The target is an acylphosphatase from Collinsella.

Target sequence: MKFLSKFRRLTGPDGSKKITRSALECEVTQKLRERGAAGDFSPVRWGLHYTGTVQGVGFRWTTQNIARERHLTGWVINREDGSVDMELQGPSVQISALMDNLQDCYAGWGANICLSAARELKLEDTEDSFEVRF

Starting minibinder sequence: QTLLDRFEKLKGPGALEFLTVVFQNKQMFKVFKKQVGSKTNDPVELAKEIMNDPEKYEIAKEIFQ

Folding the sequences together gives this model.
């Protein structure tokens, strides 16, 4: 048995069953991609609420790293109820790509990442980067 | 059971092995390397740095939070 295979099996929530995206996440990412497909690369801002296995798995710091690489601004925070909230600002295609990157990152680790609420927000012009908040 | 829970329950060689597996994930490797201030590009060496330095060990636990 290969070393990686052993740990992947042991860390899965149902012993390695793949978790599918929520219907809400599919809807939001489709909307974001359609805007880019129409040639609109102007910034948008979205608030996203994630539930599931989103704390204790490095989710905030992974989000920060991906957001900064994609030149998105905003923030991410752990909530006391075990959920994670974030706001992301930038081209819609980069936001949907970040959401895809998060699902890809955690699919192999058995973490269930569920987008449970989302809304478009007004742009914020005071942020220089993406930050983990506490 | 979260990755943090798994990490905290493991001891010495088991925790090193666990981190080495985590660092096969490119996003995880990038995050931990940056936050602990490591210059290595080797997952095994990063895991050793973390397990051998109490301050880096605590940073690793914070990253998992």
């Amino acid at each position: 048995m290969k070393f990686l295979s052993k740990f992947r099996r042991l860390t899965g929530p149902d012993g390695s069953k793949k978790i599918t995206r929520s219907a809400l996440e599919c809807e939001v990412t489709q909307k974001l991609r359609e805007r880019g497909a129409a040639g609109d690369f102007s910034p948008v801002r979205w608030g996203l609420h994630y539930t599931g296995t989103v704390q204790g798995v490095g989710f905030r710091w992974t989000t920060q790293n991906i957001a900064r690489e994609r030149h998105l601004t905003g923030w991410v925070i752990n909530r006391e109820d075990g959920s994670v909230d974030m706001e992301l600002q930038g081209p819609s295609v980069q936001i949907s790509a970040l959401m895809d990157n998060l699902q890809d990152c955690y699919a192999g680790w058995g973490a269930n990442i569920c987008l449970s609420a989302a809304r478009e927000l007004k742009l914020e012009d005071t942020e220089d980067s993406f930050e983990v908040r506490f | 059971q979260t990755l943090l829970d798994r990490f905290e329950k493991l001891k010495g060689p088991g925790a090193l092995e666990f981190l080495t597996v985590v660092f096969q994930n490119k996003q995880m490797f990038k995050v931990f390397k940056k936050q602990v201030g490591s210059k290595t590009n080797d997952p095994v060496e990063l895991a050793k740095e973390i397990m051998n330095d109490p301050e880096k060990y605590e940073i690793a636990k914070e990253i998992f939070q």

Every structure and binding effect described here comes from prediction, not from measurement.

## Round 1: R6K, F18L, V22A

We begin with R6K, F18L and V22A in the binder, and the result is a large predicted loss. Position 6, in helix 1, goes from grazing the target to having no steady contact. In helix 2, L18 still meets the target's F7 and adds F3, while A22 stays against its W109. The binder's N25, however, loses W109. Smaller side chains may cover this aromatic surface less well, but we cannot single out one substitution. The starting sequence remains our working design.

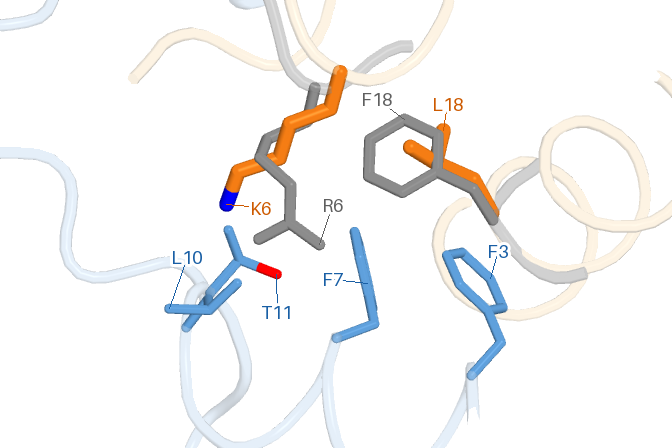
R6K and F18L near the target's F3, F7 and L10, with old side chains in gray, new ones in orange and target residues in blue. The close-ups each come from a single predicted structure, whose polar contacts are dashed; a bond that most other predictions lack is treated as absent in the text.

## Round 2: L3Q, F64L

L3Q with F64L is far inferior by the score. The binder's L3, in helix 1, and F64, in helix 5, both form backbone hydrogen bonds to the target loop spanning G56 to G58. Those bonds disappear, as does the one from neighboring L4, and L64 only brushes the loop. Since the bonds belong to the backbone, the original side chains presumably help by holding it in place.

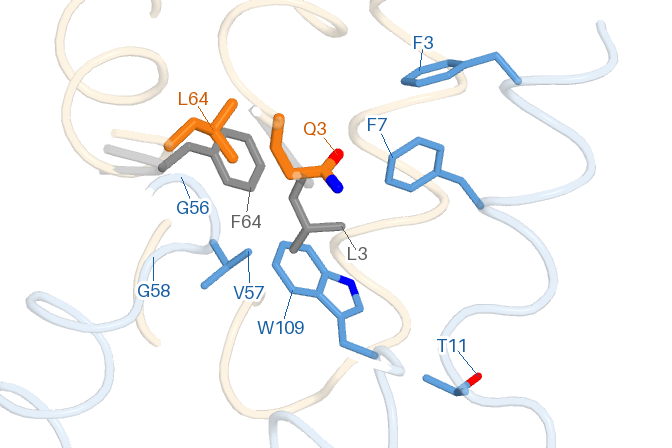
L3Q and F64L beside the target's G56, V57 and G58.

## Round 3: K30S, I63V

Together, K30S and I63V are predicted to improve binding. Position 30, in helix 3, trades a salt bridge with the target's E69 for a hydrogen bond to its N65. In helix 5, the smaller V63 rests on the target's W61 just as isoleucine does. Exposed salt bridges often contribute little, which may make the trade affordable, though either substitution could supply the gain. Both enter the working design.

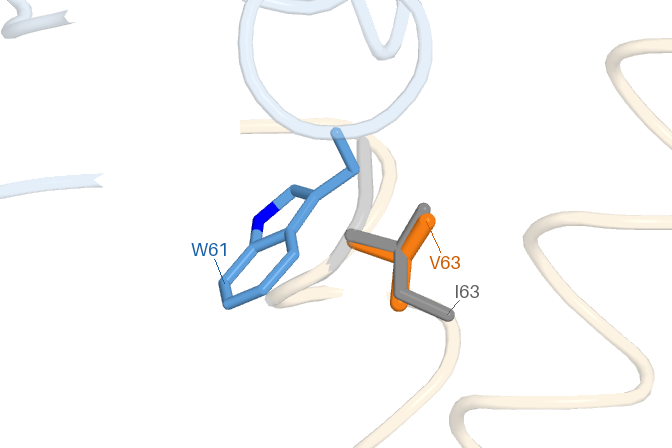
I63V next to the target's W61.

## Round 4: Q27K, Q35I

Next come Q27K and Q35I, both in helix 3, for a large predicted loss. K27 lies against the target's I66 and C105 but lacks glutamine's hydrogen bond to N65. I35 keeps the contact with the target's W61, while the binder's M28 loses Y106. A charge beside a nonpolar patch could be costly, as could a branched residue in the helix. We keep neither.

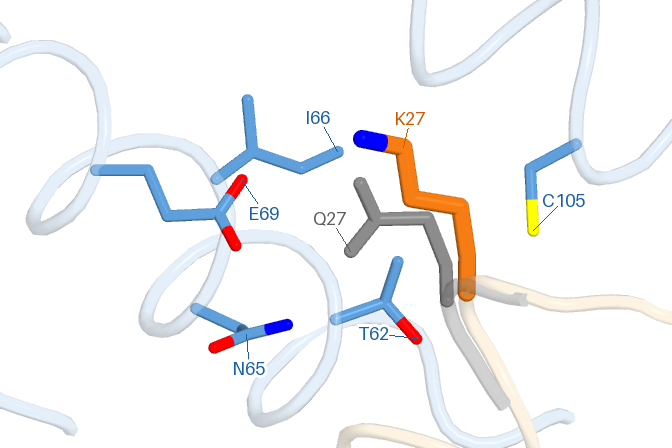
Q27K among the target's N65, I66, E69 and C105.

## Round 5: L3M

L3M, on its own, is superior by the score. Methionine retains leucine's backbone bond to the target's G56 and its packing against V57 and W109. Elsewhere, the binder's F18 gains W109 and Q27 gains a hydrogen bond to E69, while N25 loses one to the backbone of C105. The flexible, unbranched side chain may let the interface settle more comfortably. M3 is carried forward.

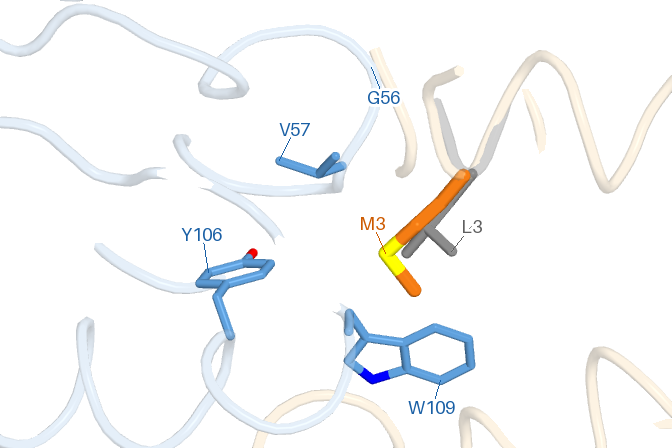
L3M with the target's G56, V57, Y106 and W109.

## Round 6: V21R, E62D

V21R and E62D leave predicted binding about the same. Arginine in helix 2 meets the target's W109 as valine does, plausibly because its long stem and flat tip can lie along an aromatic ring. In helix 5, either acid at position 62 only skims the target's R60 and W61. The working design is unchanged.

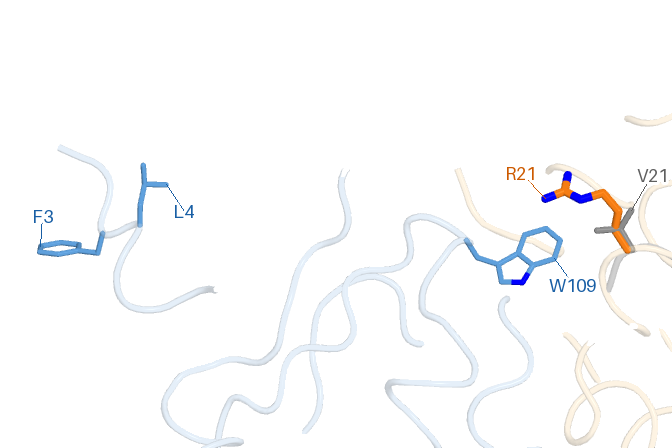
V21R near the target's F3, L4 and W109.

## Round 7: M3T, L4T, V63H

The combination of M3T, L4T and V63H is predicted to impair binding severely. In the working design, M3 and L4 bond to the backbone of the target's G56, and V63 leans on W61. The variant cannot be placed reliably, so there are no new contacts to interpret. Putting more polar residues at all these hydrophobic positions may weaken the interface or the binder's own fold. We set it aside.

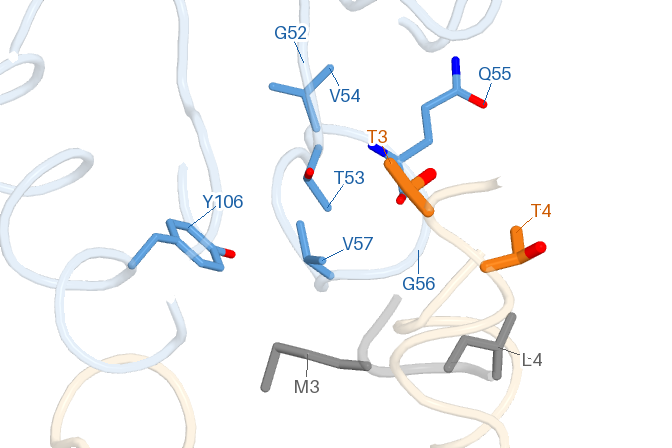
M3T and L4T near the target's Q55, G56 and V57, with the variant laid onto the earlier design's pose.

## Round 8: S30E, Q35R, F64L

With S30E, Q35R and F64L, we get a predicted loss. E30 gives up serine's hydrogen bond to the target's N65 and puts a negative charge near E69, which also loses its bond to the binder's Q27. R35 still touches the target's W61. Notice that L64 keeps the backbone bonds this time, so leucine need not break them. Charge repulsion is a plausible cause, though it is not isolated, and the variant is dropped.

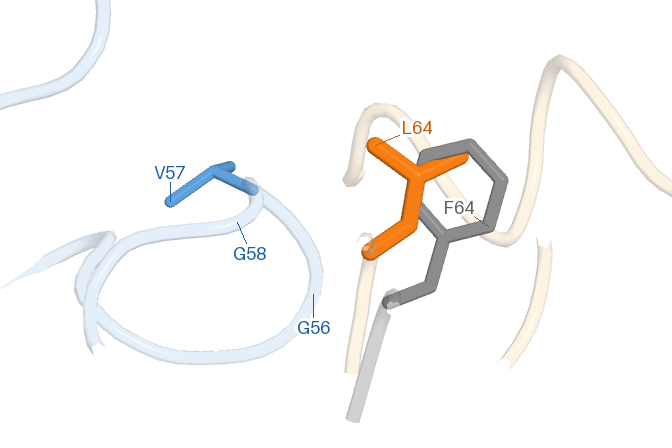
F64L against the target's G56, V57 and G58.

## Round 9: Q65E

Q65E, at the binder's C-terminus, is about level by the score. Either residue hydrogen-bonds through its backbone to the target's G56 and N78. The side chain is not involved in those bonds, which probably explains why the added charge matters so little. We stay with Q65.

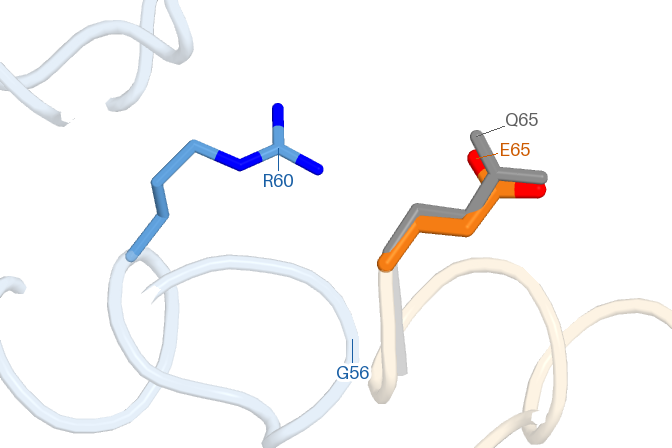
Q65E near the target's G56 and R60.

## Round 10: E62D, Q65A

Pairing E62D with Q65A brings no appreciable predicted change. D62 again sits at the fringe of the target's R60 and W61, and A65 preserves the backbone bonds to G56 and N78. Even a methyl group appears to be enough at this end of the binder. Neither substitution is adopted.

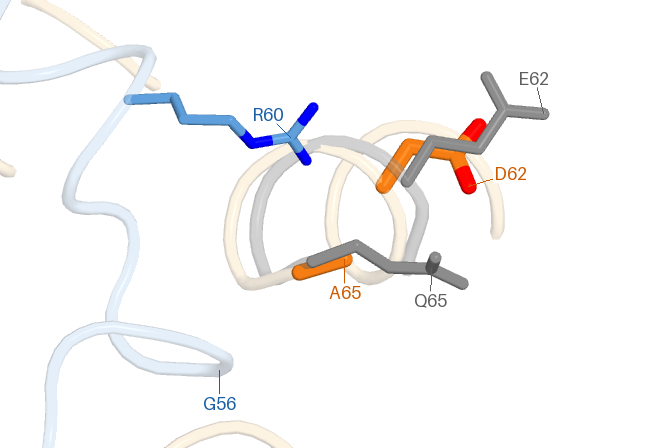
Q65A and E62D near the target's G56 and R60.

## Round 11: V21A

V21A is also predicted to leave binding essentially unchanged. Alanine still touches the target's W109, as both valine and arginine do. Position 21 therefore seems to accept very different sizes and charges, and the working design keeps valine.

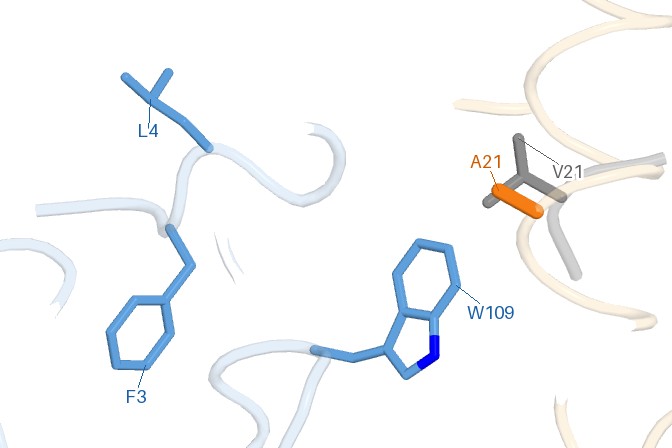
V21A beside the target's F3, L4 and W109.

## Round 12: F18L, V63A, F64Y

F18L, V63A and F64Y make a design far inferior by the score. The original residues contact the target's W109, W61 and G56 loop, respectively, but the variant has no trustworthy bound arrangement. Trimming two hydrophobic side chains and adding a hydroxyl to another could disturb packing in several places, and we cannot tell which matters. None is kept.

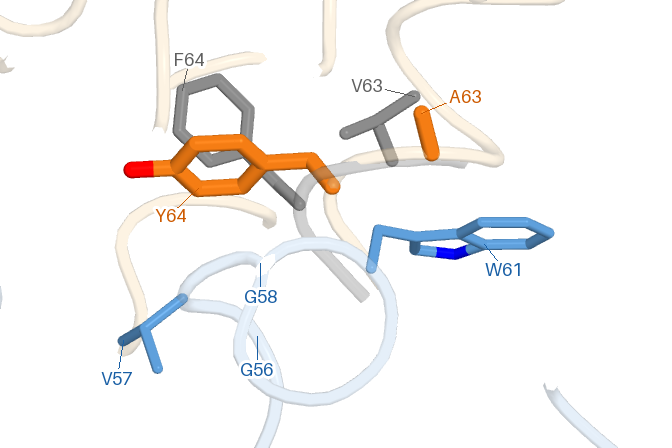
F64Y and V63A with the target's G56, V57, G58 and W61.

## Round 13: P13K, V21R, M28F

Now we make P13K, V21R and M28F, and see a predicted gain. Position 13, in helix 2, has no steady target contact before or after, and R21 keeps the contact with the target's W109. In helix 3, F28 takes over methionine's packing on the target's C105 and Y106, and neighboring Q27 gains C105.

A rigid aromatic ring may fill this patch better, and V21R made little difference in its earlier pairing. Still, replacing proline could affect the binder's helix, so F28 cannot take sole credit. All three join the working design.

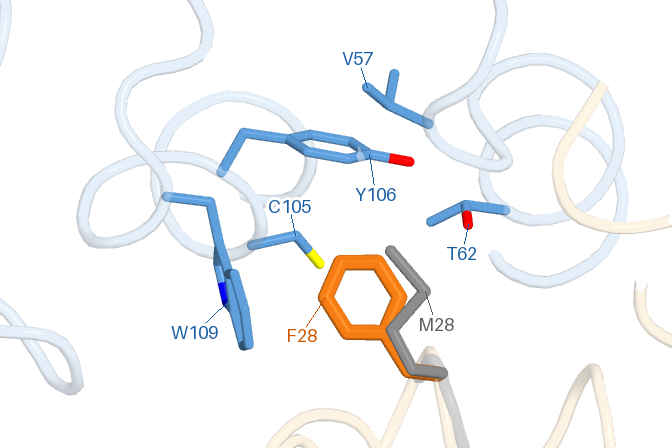
M28F among the target's V57, T62, C105, Y106 and W109.

## Round 14: F64D

F64D alone is predicted to impair binding sharply. The binder shifts, and position 64 keeps its backbone bond to the target's G58 but loses those to G56 and V57. The binder's L4 also leaves G56, and M3 leaves W109. New contacts, including a backbone bond from Q65 to the target's R60, do not make up for this. A small, charged side chain apparently cannot support this region as phenylalanine does, so F64 stays.

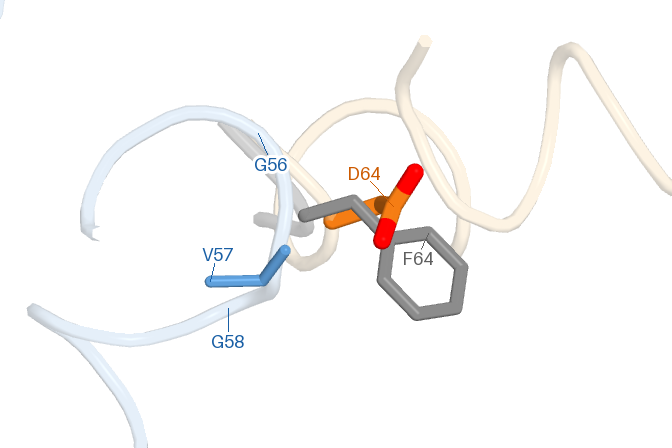
F64D at the target's G56, V57 and G58.

## Round 15: D5E, Q24S, Q27I

D5E, Q24S and Q27I come out roughly even by the score. Positions 5 and 24, in helices 1 and 2, have no lasting target contact either way. I27 keeps the packing on the target's I66 and C105 but loses glutamine's hydrogen bonds to N65 and E69. The binder's K34 also loses N65, while R21 gains a bond to the backbone of G108. Nonpolar packing may offset the missing bonds, so round 4 is unlikely to reflect a lost hydrogen bond alone. We retain the working design.

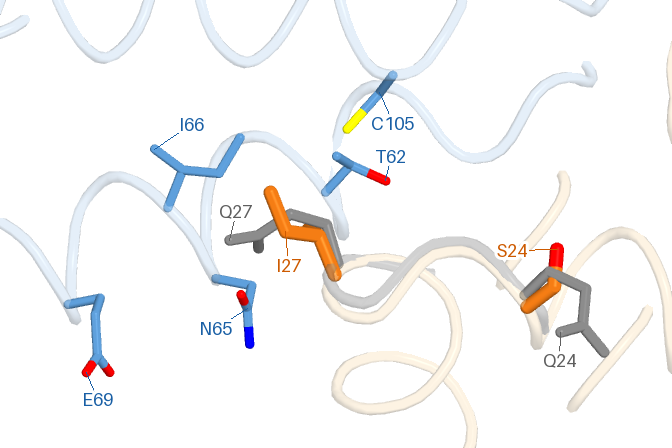
Q27I and Q24S near the target's N65, I66, E69 and C105.

## Round 16: V31K

For V31K, the predicted loss is large. Valine, in helix 3, nestles against the target's W61 and N65, whereas lysine keeps only W61. The binder's S30 and K34 lose their hydrogen bonds to N65, and Q27 loses its bond to E69. A long, charged residue probably fits this close contact poorly and unsettles its neighbors. Valine remains.

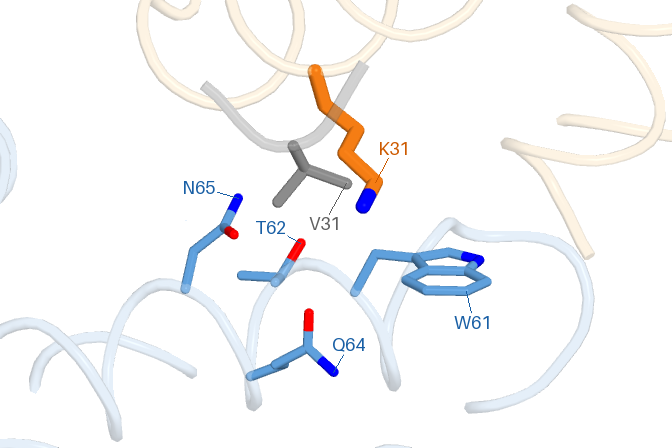
V31K with the target's W61, T62 and N65.

## Round 17: V31H, E62Y

V31H with E62Y is likewise predicted to impair binding greatly. H31 touches the target's W61 but not N65, and the binder's S30 and K34 again lose N65. Y62 now packs against W61, while the binder's Q35 loses that contact. The resemblance to V31K suggests a problem with larger, polar residues at 31, although Y62 may contribute. We discard both.

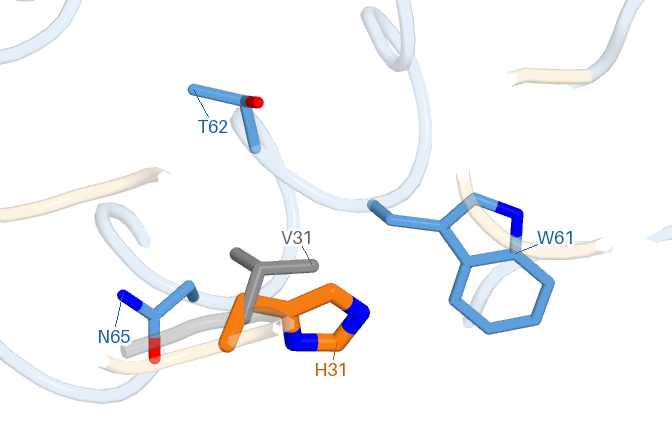
V31H with the target's W61, T62 and N65.

## Round 18: M3W, F64Q

M3W and F64Q yield a variant that is much inferior by the score. W3 keeps the target's G56 and V57 but exchanges W109 for Y106. Q64 retains backbone bonds to V57 and G58, yet neither it nor the binder's L4 bonds to G56 any longer. Extra bulk at 3, polarity at 64, or both may distort the fit around the loop. Neither is carried forward.

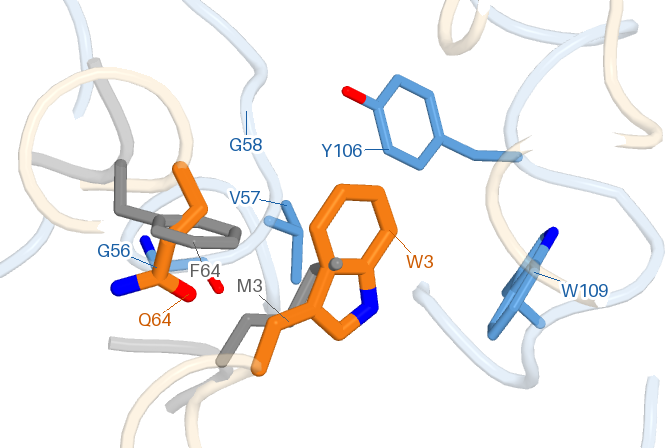
M3W and F64Q around the target's G56, V57, G58, Y106 and W109.

## What this target wants

The best design comes from round 13 and carries L3M, P13K, V21R, M28F, K30S and I63V. It is far superior to the start by the score, with a confidently predicted interface.

Final sequence: QTMLDRFEKLKGKGALEFLTRVFQNKQFFSVFKKQVGSKTNDPVELAKEIMNDPEKYEIAKEVFQ

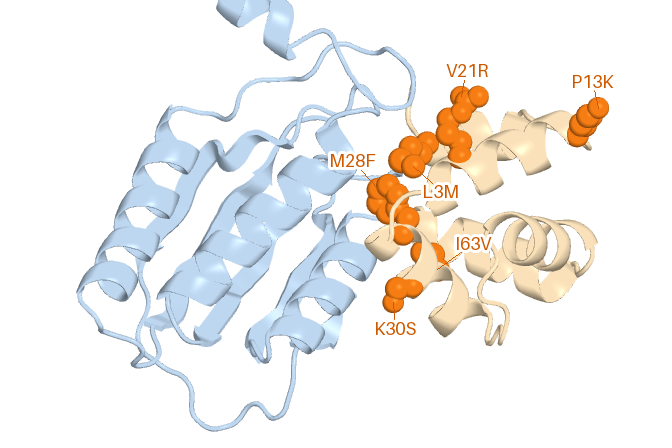
The whole final complex, with the target in pale blue, the binder in pale orange and side chains that differ from the start as orange spheres.

The predictions favor a binder that holds the target's G56 to G58 loop through backbone hydrogen bonds from positions 3, 4, 64 and 65. Hydrophobic side chains appear to support that grip: methionine at 3, leucine at 4 and phenylalanine at 64. Aspartate at 64 is clearly disfavored, and every other variant changing that position also scores lower, though always with accompanying substitutions.

Against the target's W61 and N65, the predictions favor compact valine at binder position 31 over larger, polar residues, with valine at 63 also covering W61. The best design places F28 on the target's C105 and Y106, S30 on N65, and F18 and V22 on W109, although none of these is tested alone.

Binder position 27 accommodates glutamine or isoleucine, while lysine there and glutamate at 30, near the target's E69, appear only in variants with predicted losses and are best avoided. The predictions leave the most freedom at position 21 and at 65, where the backbone makes the bonds.